Side-chain substitutions in an antibody Fv modelled against a PhoU domain-containing protein

The target is a PhoU domain-containing protein from a marine sediment metagenome, possibly a single domain of it: MAGNTRGKLKEQFEGMHRNFEWITYHLQQSLELIKEHKPELSNAIKALHKGAQAMDELARNIYHEI

The starting Fv, with its heavy chain (HC) and light chain (LC) each numbered sequentially, is: VH: EVQLVESGGGLVQPGGSLRLSCAASGYTFSKSYYHWVRQAPGKGLEWVARVDAEDGTTSYNQKFKGRFTLSVDNSKNTAYLQMNSLRAEDTAVYYCARNLLLWWGQGTLVTVSS VL: DIQMTQSPSSLSASVGDRVTITCRSSQSVTFGGIINFLHWYQQKPGKAPKLLIYTGDNLQSGVPSRFSGSGSGTDFTLTISSLQPEDFATYFCSQALSLPRTFGQGTKVEIK

This is the structural model for those sequences.
């Protein structure tokens, strides 16, 4: 079964994309909730959201270079 | 090698509509983000929109709010930009690009003029 | 939106010259103090842009090593160590941290 390094790498990056989708979902939910609780944390959560989305797109770029 | 081919540009009158196509070849279409970026003659680059070809999720530059719609057809390995209510200032070369804008097509010219 | 400002708007240089182009963003494009979501593109007349440098200082495959990128936060530099005739083009920076993606106004490099 194993021995295809390129295929194994692609599987890892496909998994990373799914994980970034989950991270983005939770960050979106957190942005809605934090406005009613501690709005001063909104900027920090927005920064995480931007970073997660930017990292996801970079990871997809690496995926297509494998 | 990744190739992106834009098509659907042309001359259109103000108020008209066009649908641009971005056909991808050489790699799996559905595991990518596709962007549209435009460039008016002699001007800089302006980001229009992005679609996730895997699930159809879109993001738009709010400047184009309500006039442009981005979609995908995975059976044809193609992303589409539907442009409505076109104005003279929409005249530009429209490029399709994949992911971090690493691979760009050659562009398709849209001219909006009476 | 993150505004991107390049300087100079244009320059003329001789083959063999060292060329430096700067890009400034209205907000930091460095995530976590580590990842620079800043890219450089080359565009020749009538052609699509071509990626040169991604994430601040990573050279894209097939790009000559005379191109390099540096910087972090809000200030970034593209350097061409020894200008060649084929380097006549307009150069753009772009940020990829937030949407909308935004681009610098461009720097036109003319070869004497």
């Amino acid at each position: 079964m194993a021995g295809n390094t390129r295929g194994k790498l692609k599987e890892q990056f496909e998994g990373m994309h799914r994980n970034f989708e989950w991270i983005t979902y939770h960050l979106q939910q957190s942005l809605e909730l934090i406005k009613e609780h501690k709005p001063e944390l909104s900027n920090a959560i927005k920064a995480l959201h931007k970073g997660a989305q930017a990292m996801d797109e970079l990871a997809r770029n690496i995926y297509h270079e494998i | 090698e990744v190739q992106l081919v834009e098509s659907g540009g042309g001359l259109v009158q103000p108020g008209g509509s066009l649908r641009l196509s971005c056909a991808a070849s050489g790699y799996t279409f559905s595991k990518s983000y596709y962007h549209w970026v435009r460039q008016a003659p002699g001007k800089g680059l302006e980001w229009v929109a992005r679609v996730d070809a895997e699930d159809g999720t879109t993001s738009y530059n709010q400047k184009f709010k309500g006039r442009f719609t981005l979609s995908v057809d995975n059976s044809k390995n193609t992303a589409y930009l539907q442009m409505n209510s076109l104005r003279a200032e929409d005249t530009a070369v429209y490029y399709c690009a994949r992911n971090l804008l690493l691979w760009w097509g050659q562009g398709t010219l849209v001219t909006v003029s009476s | 939106d993150i505004q991107m400002t390049q300087s100079p708007s244009s320059l003329s240089a001789s083959v063999g010259d060292r060329v430096t182009i700067t890009c400034r963003s209205s907000q930091s494009v460095t995530f976590g103090g580590i990842i620079n979501f800043l890219h450089w593109y080359q565009q020749k007349p009538g052609k699509a842009p071509k990626l040169l440098i991604y994430t601040g200082d990573n050279l894209q495959s097939g790009v000559p090593s005379r191109f390099s990128g540096s910087g972090s936060g809000t200030d970034f530099t593209l350097t061409i160590s020894s200008l060649q005739p084929e380097d006549f083009a307009t150069y753009f920076c772009s940020q990829a941290l937030s949407l909308p993606r935004t681009f610098g106004q461009g720097t036109k490099v003319e070869i004497k």

All structures here are computed, and every statement about binding is a prediction from those models rather than a measurement.

The first step starts from this Fv as the template, meaning the best design so far. It changes HC tyrosine 33 to lysine, HC leucine 100 to phenylalanine, HC tryptophan 103 to arginine and LC leucine 97 to phenylalanine. Tyr33 hydrogen-bonds to target Asp56 and lies against Glu57 and Arg60. Leu100 contacts target Leu58 and Asn61, Trp103 grazes His64 and Glu65, and Leu97 meets Lys50. The variant's predicted grip on the target is looser than before. No reliable pose emerges, though the loss of the Tyr33 ring is a plausible cost.

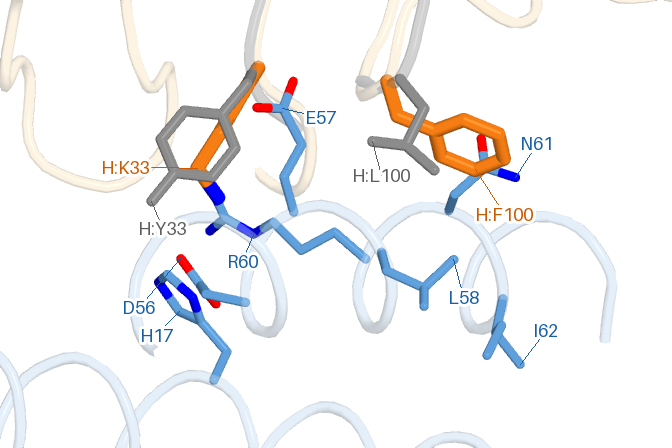
HC Lys33 and Phe100 overlaid on the template pose near target Asp56, Glu57, Leu58 and Arg60, with old side chains gray, new ones orange and target residues blue. In every panel, a dashed line is a polar contact in that particular model; the description keeps to bonds found in a majority of the models.

The second step changes HC arginine 50 to lysine, LC phenylalanine 37 to arginine, LC threonine 55 to alanine and LC arginine 101 to histidine. Both original arginines form salt bridges with target Glu57, while Phe37 covers target Ala54 and Met55, and Thr55 touches Leu58. With these substitutions, the complex is expected to be less stable. The model cannot place the variant reliably. Weaker pairing with Glu57 and a charge on a nonpolar patch may both contribute.

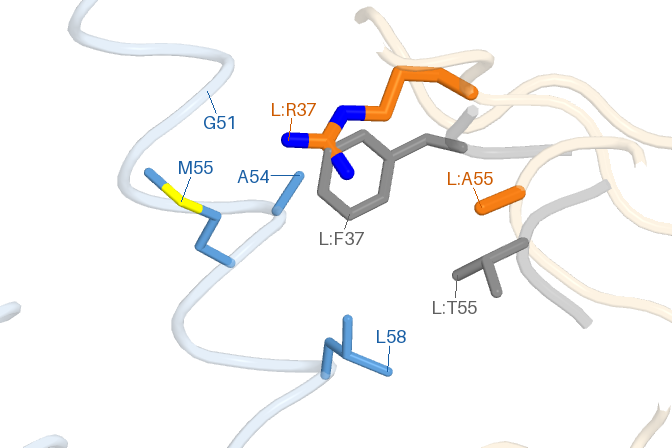
LC Arg37 and Ala55 overlaid on the template pose beside target Ala54, Met55 and Leu58.

The third step changes HC aspartate 52 to tyrosine, HC arginine 98 to lysine, HC leucine 100 to proline and LC phenylalanine 31 to tryptophan. Asp52 pairs with target Arg60 but sits near the like-charged Glu21, and Arg98 hydrogen-bonds to target His64. Leu100 adjoins target Leu58 and Asn61, and Phe31 rests on Gly51 and Met55. The combination is likely a setback for predicted binding. Its pose is uncertain, but proline could distort the third HC loop and tryptophan could crowd the target helix.

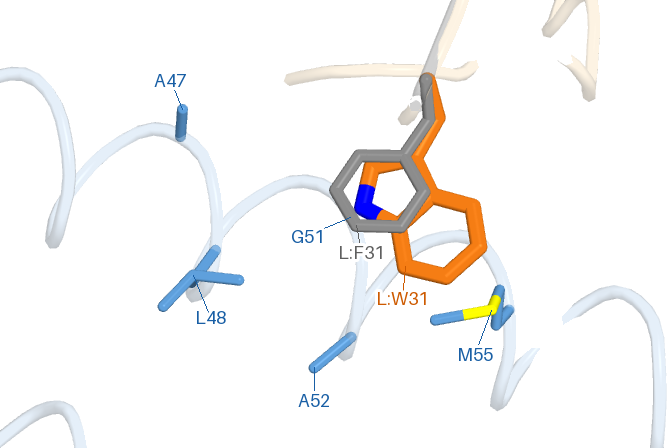
LC Trp31 overlaid on the template pose near target Leu48, Gly51 and Met55.

The fourth step changes HC leucine 100 to arginine and LC threonine 55 to tyrosine. Both original residues touch target Leu58, and Leu100 also reaches Asn61. Under this variant, the modelled interaction is disfavoured. No dependable pose results, and two larger side chains, one of them charged, may fit poorly around Leu58.

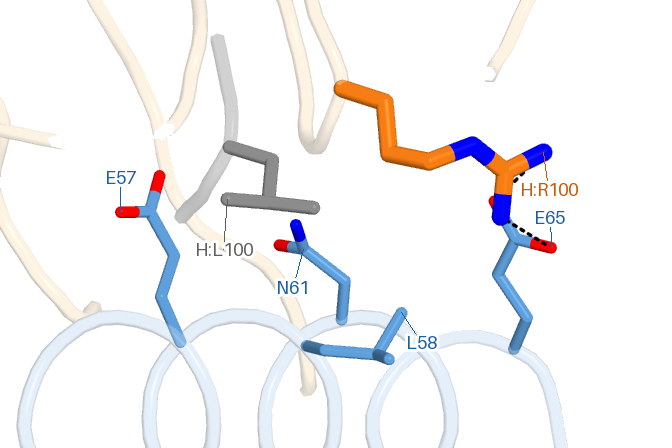
The HC leucine 100 to arginine substitution with target Glu57, Leu58, Asn61 and Glu65.

The fifth step changes HC lysine 31 to serine, HC aspartate 55 to serine, HC asparagine 99 to aspartate and LC leucine 97 to phenylalanine. Lys31 lies against target Glu14 and Tyr63, and its backbone bonds to His64. Asp55 is near target Glu21, Asn99 contacts Arg60 and Asn61, and Leu97 touches Lys50. The computed hold on the target is looser, and the pose is unresolved. Any relief of repulsion at Glu21 seems outweighed, perhaps by the shortening of Lys31.

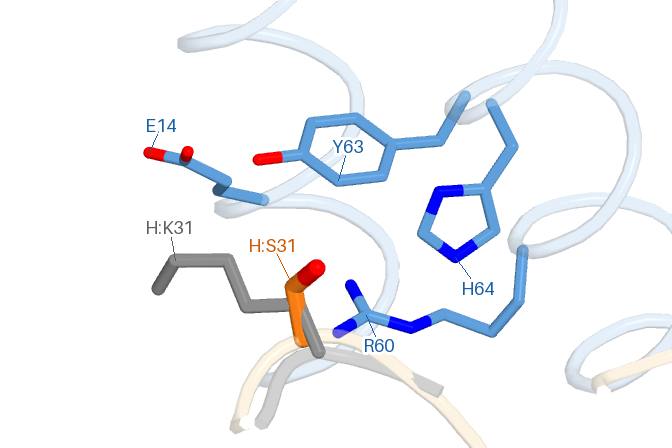
The HC lysine 31 to serine substitution with target Glu14, Arg60, Tyr63 and His64.

The sixth step changes only HC leucine 100 to isoleucine, at the contact with target Leu58 and Asn61. With isoleucine in place, the complex is predicted to be more stable, and the variant becomes the template. Ile100 keeps those contacts and adds target Glu57. Nearby, HC Leu102 now packs against target Glu65 and HC Trp103 hydrogen-bonds to it. Moving the branch point without changing size or hydrophobicity probably seats the loop better.

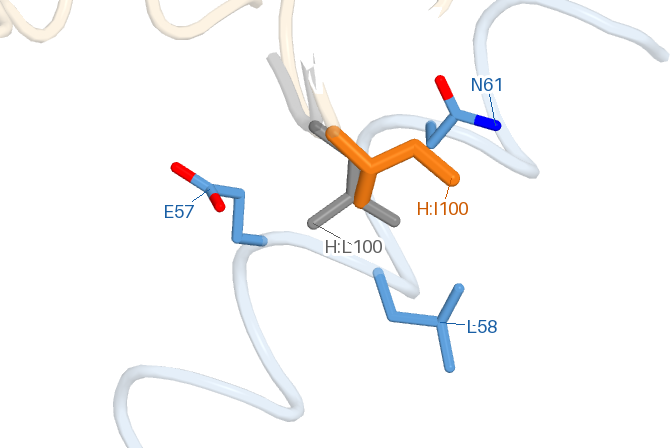
The HC leucine 100 to isoleucine substitution with target Glu57, Leu58 and Asn61.

The seventh step changes only LC phenylalanine 37 to serine, replacing the ring that covers target Ala54 and Met55. This is likely a large setback for predicted affinity. No credible pose remains, presumably because a small polar side chain cannot bury this nonpolar surface.

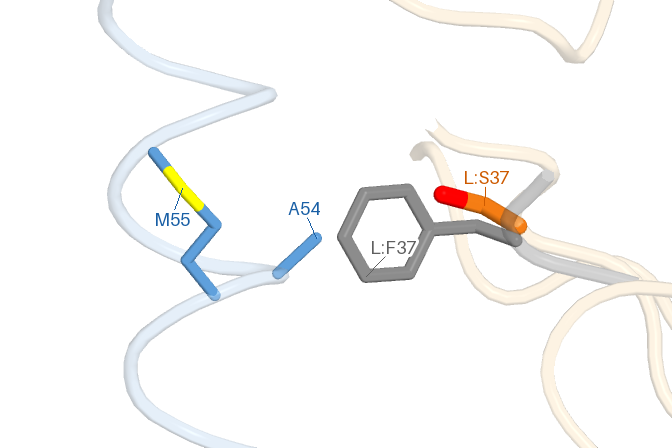
LC Ser37 overlaid on the template pose beside target Ala54 and Met55.

The eighth step changes HC tyrosine 33 to histidine, HC arginine 50 to lysine, HC aspartate 55 to tryptophan and HC isoleucine 100 to lysine. Tyr33, Arg50 and Ile100 all converge on target Glu57, and Asp55 neighbours target Glu21. The interaction is predicted to be strongly disfavoured. The variant has no settled pose, possibly because so much changes around Glu57 at once.

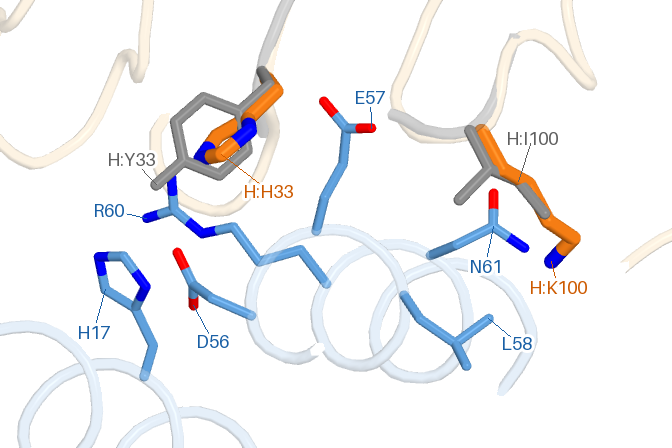
HC Lys100 and His33 overlaid on the template pose near target Asp56, Glu57, Leu58 and Asn61.

The ninth step changes HC arginine 50 to aspartate and LC phenylalanine 31 to tyrosine. Arg50 pairs with target Glu57, and Phe31 in this template touches target Leu48, Gly51 and Met55. The expected grip is far looser, and the placement is unreliable. Aspartate would turn attraction to Glu57 into repulsion, although the new hydroxyl on a nonpolar surface may also be costly.

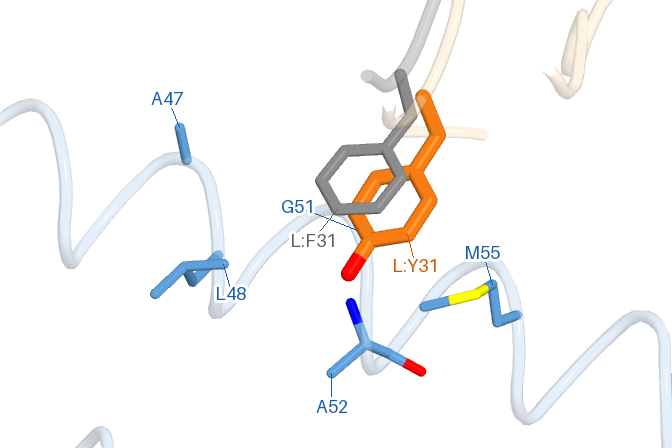
LC Tyr31 overlaid on the template pose near target Leu48, Gly51 and Met55.

The tenth step changes HC threonine 28 to isoleucine, HC arginine 50 to glutamine, HC aspartate 52 to threonine and LC phenylalanine 37 to isoleucine. Thr28 only brushes target His64, Arg50 and Asp52 form salt bridges with target Glu57 and Arg60 respectively, and Phe37 covers Ala54 and Met55. With these substitutions, the complex is computed to be much less stable. No trustworthy pose is found, and the missing Arg50 charge and Phe37 ring are both plausible causes.

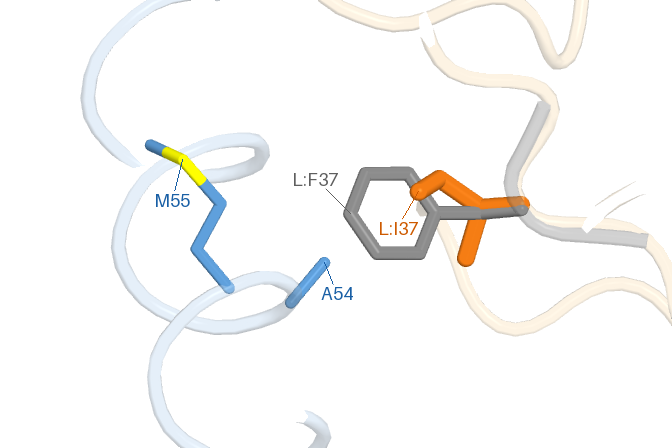
LC Ile37 overlaid on the template pose beside target Ala54 and Met55.

The eleventh step changes HC serine 32 to alanine and LC arginine 101 to lysine. Ser32 hydrogen-bonds to target His64, and Arg101 pairs with target Glu57. The pair is likely an improvement in predicted binding, and both substitutions enter the template. Lys101 preserves the salt bridge, while Ala32 only skims target Arg60 and His64. The serine's hydrogen bond appears dispensable, but these contacts do not explain the gain.

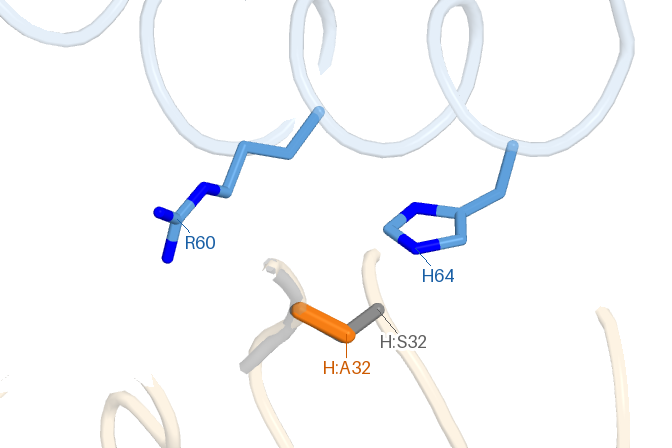
The HC serine 32 to alanine substitution with target Arg60 and His64.

The twelfth step changes HC lysine 31 to arginine, HC tyrosine 33 to valine, HC arginine 98 to histidine and HC asparagine 99 to glutamate. Lys31 now forms a salt bridge with target Glu14, and Tyr33 still bonds to Asp56. Arg98 leans on target His64, and Asn99 hydrogen-bonds to His64 and the Arg60 backbone. Under this variant, the computed interaction is heavily disfavoured. The pose is indeterminate, perhaps reflecting disruption of this polar network.

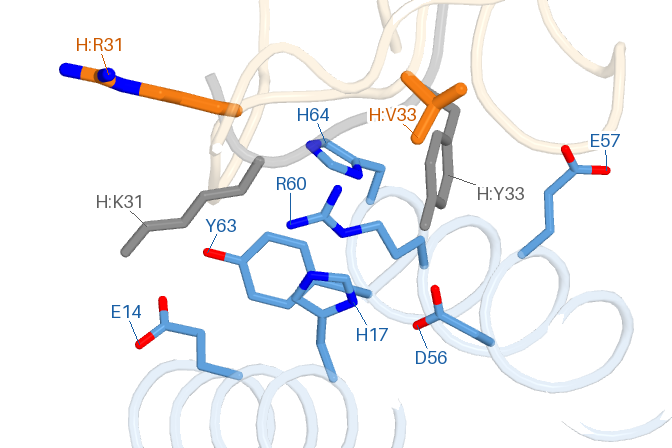
HC Arg31 and Val33 overlaid on the template pose near target Glu14, Asp56, Arg60 and His64.

The thirteenth step changes HC tyrosine 33 to arginine, HC leucine 102 to valine, HC tryptophan 103 to phenylalanine and LC leucine 97 to isoleucine. Tyr33 spans target Asp56, Glu57 and Arg60, Leu102 contacts Asn61 and Glu65, Trp103 bonds to Glu65, and Leu97 meets Lys50. The predicted grip is much looser. Arg33 forms salt bridges with target Asp56 and Glu57 but approaches the like-charged Arg60. Val102 retains only Asn61, Phe103 makes no lasting contact, and Ile97 just grazes Lys50 and Ala54. The new salt bridges apparently cannot offset the repulsion and lost packing.

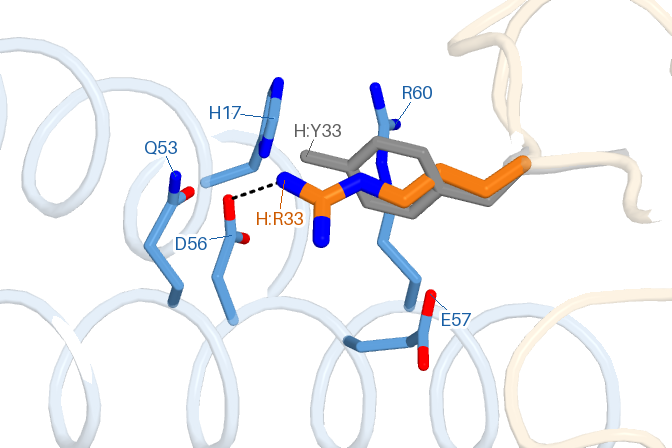
The HC tyrosine 33 to arginine substitution with target Asp56, Glu57 and Arg60.

The fourteenth step changes HC aspartate 52 to serine, HC aspartate 55 to glutamate, HC leucine 102 to asparagine and LC serine 98 to aspartate. Both original aspartates lie near target Glu21, with Asp52 also pairing with Arg60. Leu102 contacts target Asn61 and Glu65, and Ser98 touches Lys50. With these substitutions, the complex is expected to be more stable, and all four join the template. Asp98 forms a salt bridge with target Lys50, Asn102 hydrogen-bonds to Asn61, and the longer Glu55 bonds to His17, though it stays near Glu21. Ser52 gives up both the salt bridge and the repulsion. HC Trp103 loses its bond to target Glu65, and LC Phe31 its contact with Leu48. The new polar pairings probably outweigh these losses, but none can be credited alone.

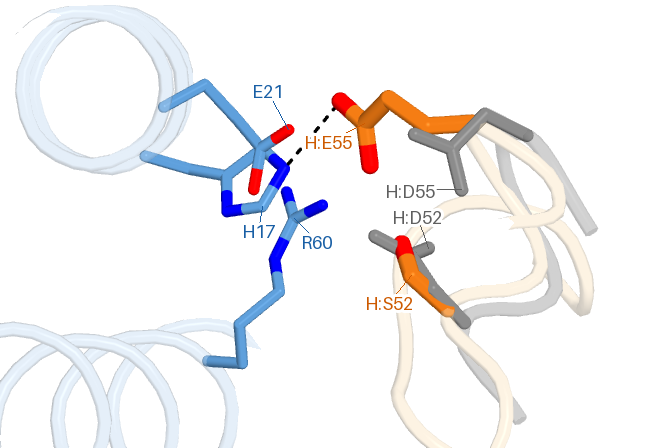
The HC aspartate 55 to glutamate and aspartate 52 to serine substitutions with target His17, Glu21 and Arg60.

The fifteenth step changes only HC isoleucine 100 to threonine, where the template meets target Glu57, Leu58 and Asn61. This is likely a setback for modelled binding. Thr100 touches the same residues, and HC Asn102 gains packing against target Asn61, so lost partners do not account for the result. Threonine is branched like isoleucine but smaller and polar, which suggests that the site needs nonpolar bulk as well as shape.

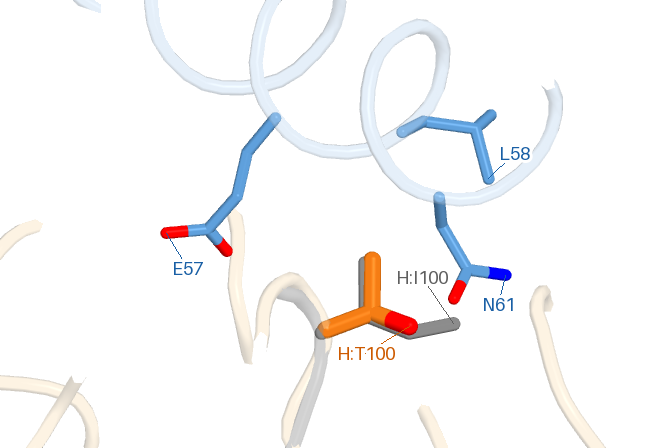
The HC isoleucine 100 to threonine substitution with target Glu57, Leu58 and Asn61.

The sixteenth step changes LC phenylalanine 37 to tyrosine and LC leucine 97 to tryptophan. Phe37 lies over target Ala54 and Met55, and Leu97 against Lys50. The interaction is predicted to be strongly disfavoured, and no convincing pose is obtained. Either the added hydroxyl or the bulky indole may be hard to accommodate.

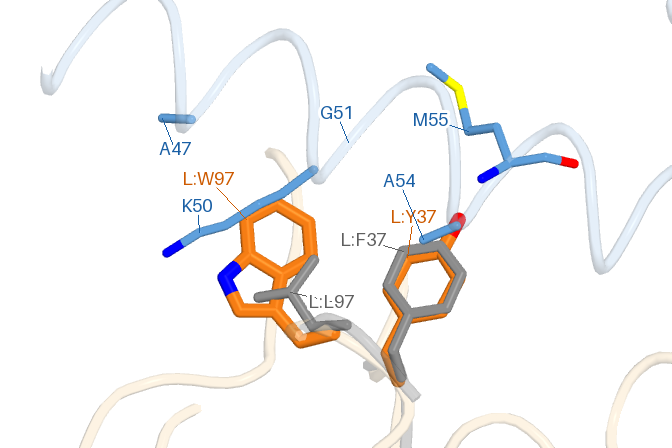
The LC phenylalanine 37 to tyrosine and leucine 97 to tryptophan substitutions with target Lys50, Ala54 and Met55.

The best design overall is the template from the fourteenth step, carrying HC Ala32, Ser52, Glu55, Ile100 and Asn102 with LC Asp98 and Lys101. It is predicted to bind far better than the starting Fv, although confidence in its modelled interface is only moderate.

Its sequence is: VH: EVQLVESGGGLVQPGGSLRLSCAASGYTFSKAYYHWVRQAPGKGLEWVARVSAEEGTTSYNQKFKGRFTLSVDNSKNTAYLQMNSLRAEDTAVYYCARNILNWWGQGTLVTVSS VL: DIQMTQSPSSLSASVGDRVTITCRSSQSVTFGGIINFLHWYQQKPGKAPKLLIYTGDNLQSGVPSRFSGSGSGTDFTLTISSLQPEDFATYFCSQALDLPKTFGQGTKVEIK

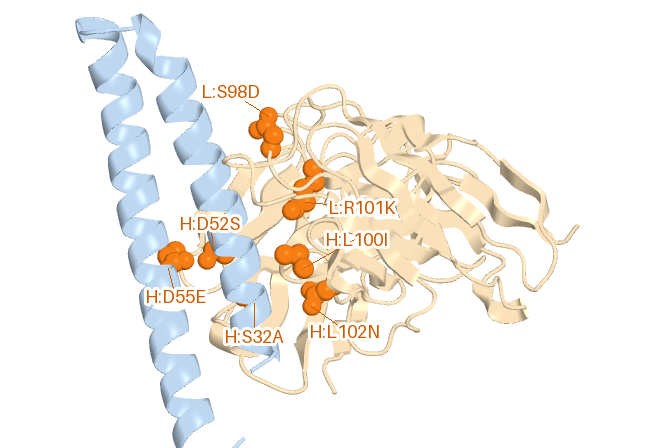
The final complex, with the target pale blue, the binder pale orange and side chains that differ from the start as orange spheres.

The predictions favour a binder that covers the target's nonpolar patch and matches the polar residues around it. Target Gly51, Ala54 and Met55 suit hydrophobic side chains at LC 31, 35 and 37, with phenylalanine at 37 particularly well supported. Beside target Leu58, isoleucine at HC 100 is preferred to leucine or threonine. Target Glu57 calls for positive charge from HC Arg50 and LC Lys101, with a hydrogen bond from HC His35, while HC Tyr33 bonds to Asp56 and packs against Glu57 and Arg60. Further out, the favoured design sets acids against target Lys50, Arg60 and His17 (LC Asp98, HC Glu54 and HC Glu55) and an amide against Asn61 (HC Asn102). The models argue against polar groups on the nonpolar patch, larger side chains at HC 100 or LC 97, and replacement of HC Tyr33 or Arg50, although most of those warnings rest on substitutions made in combination.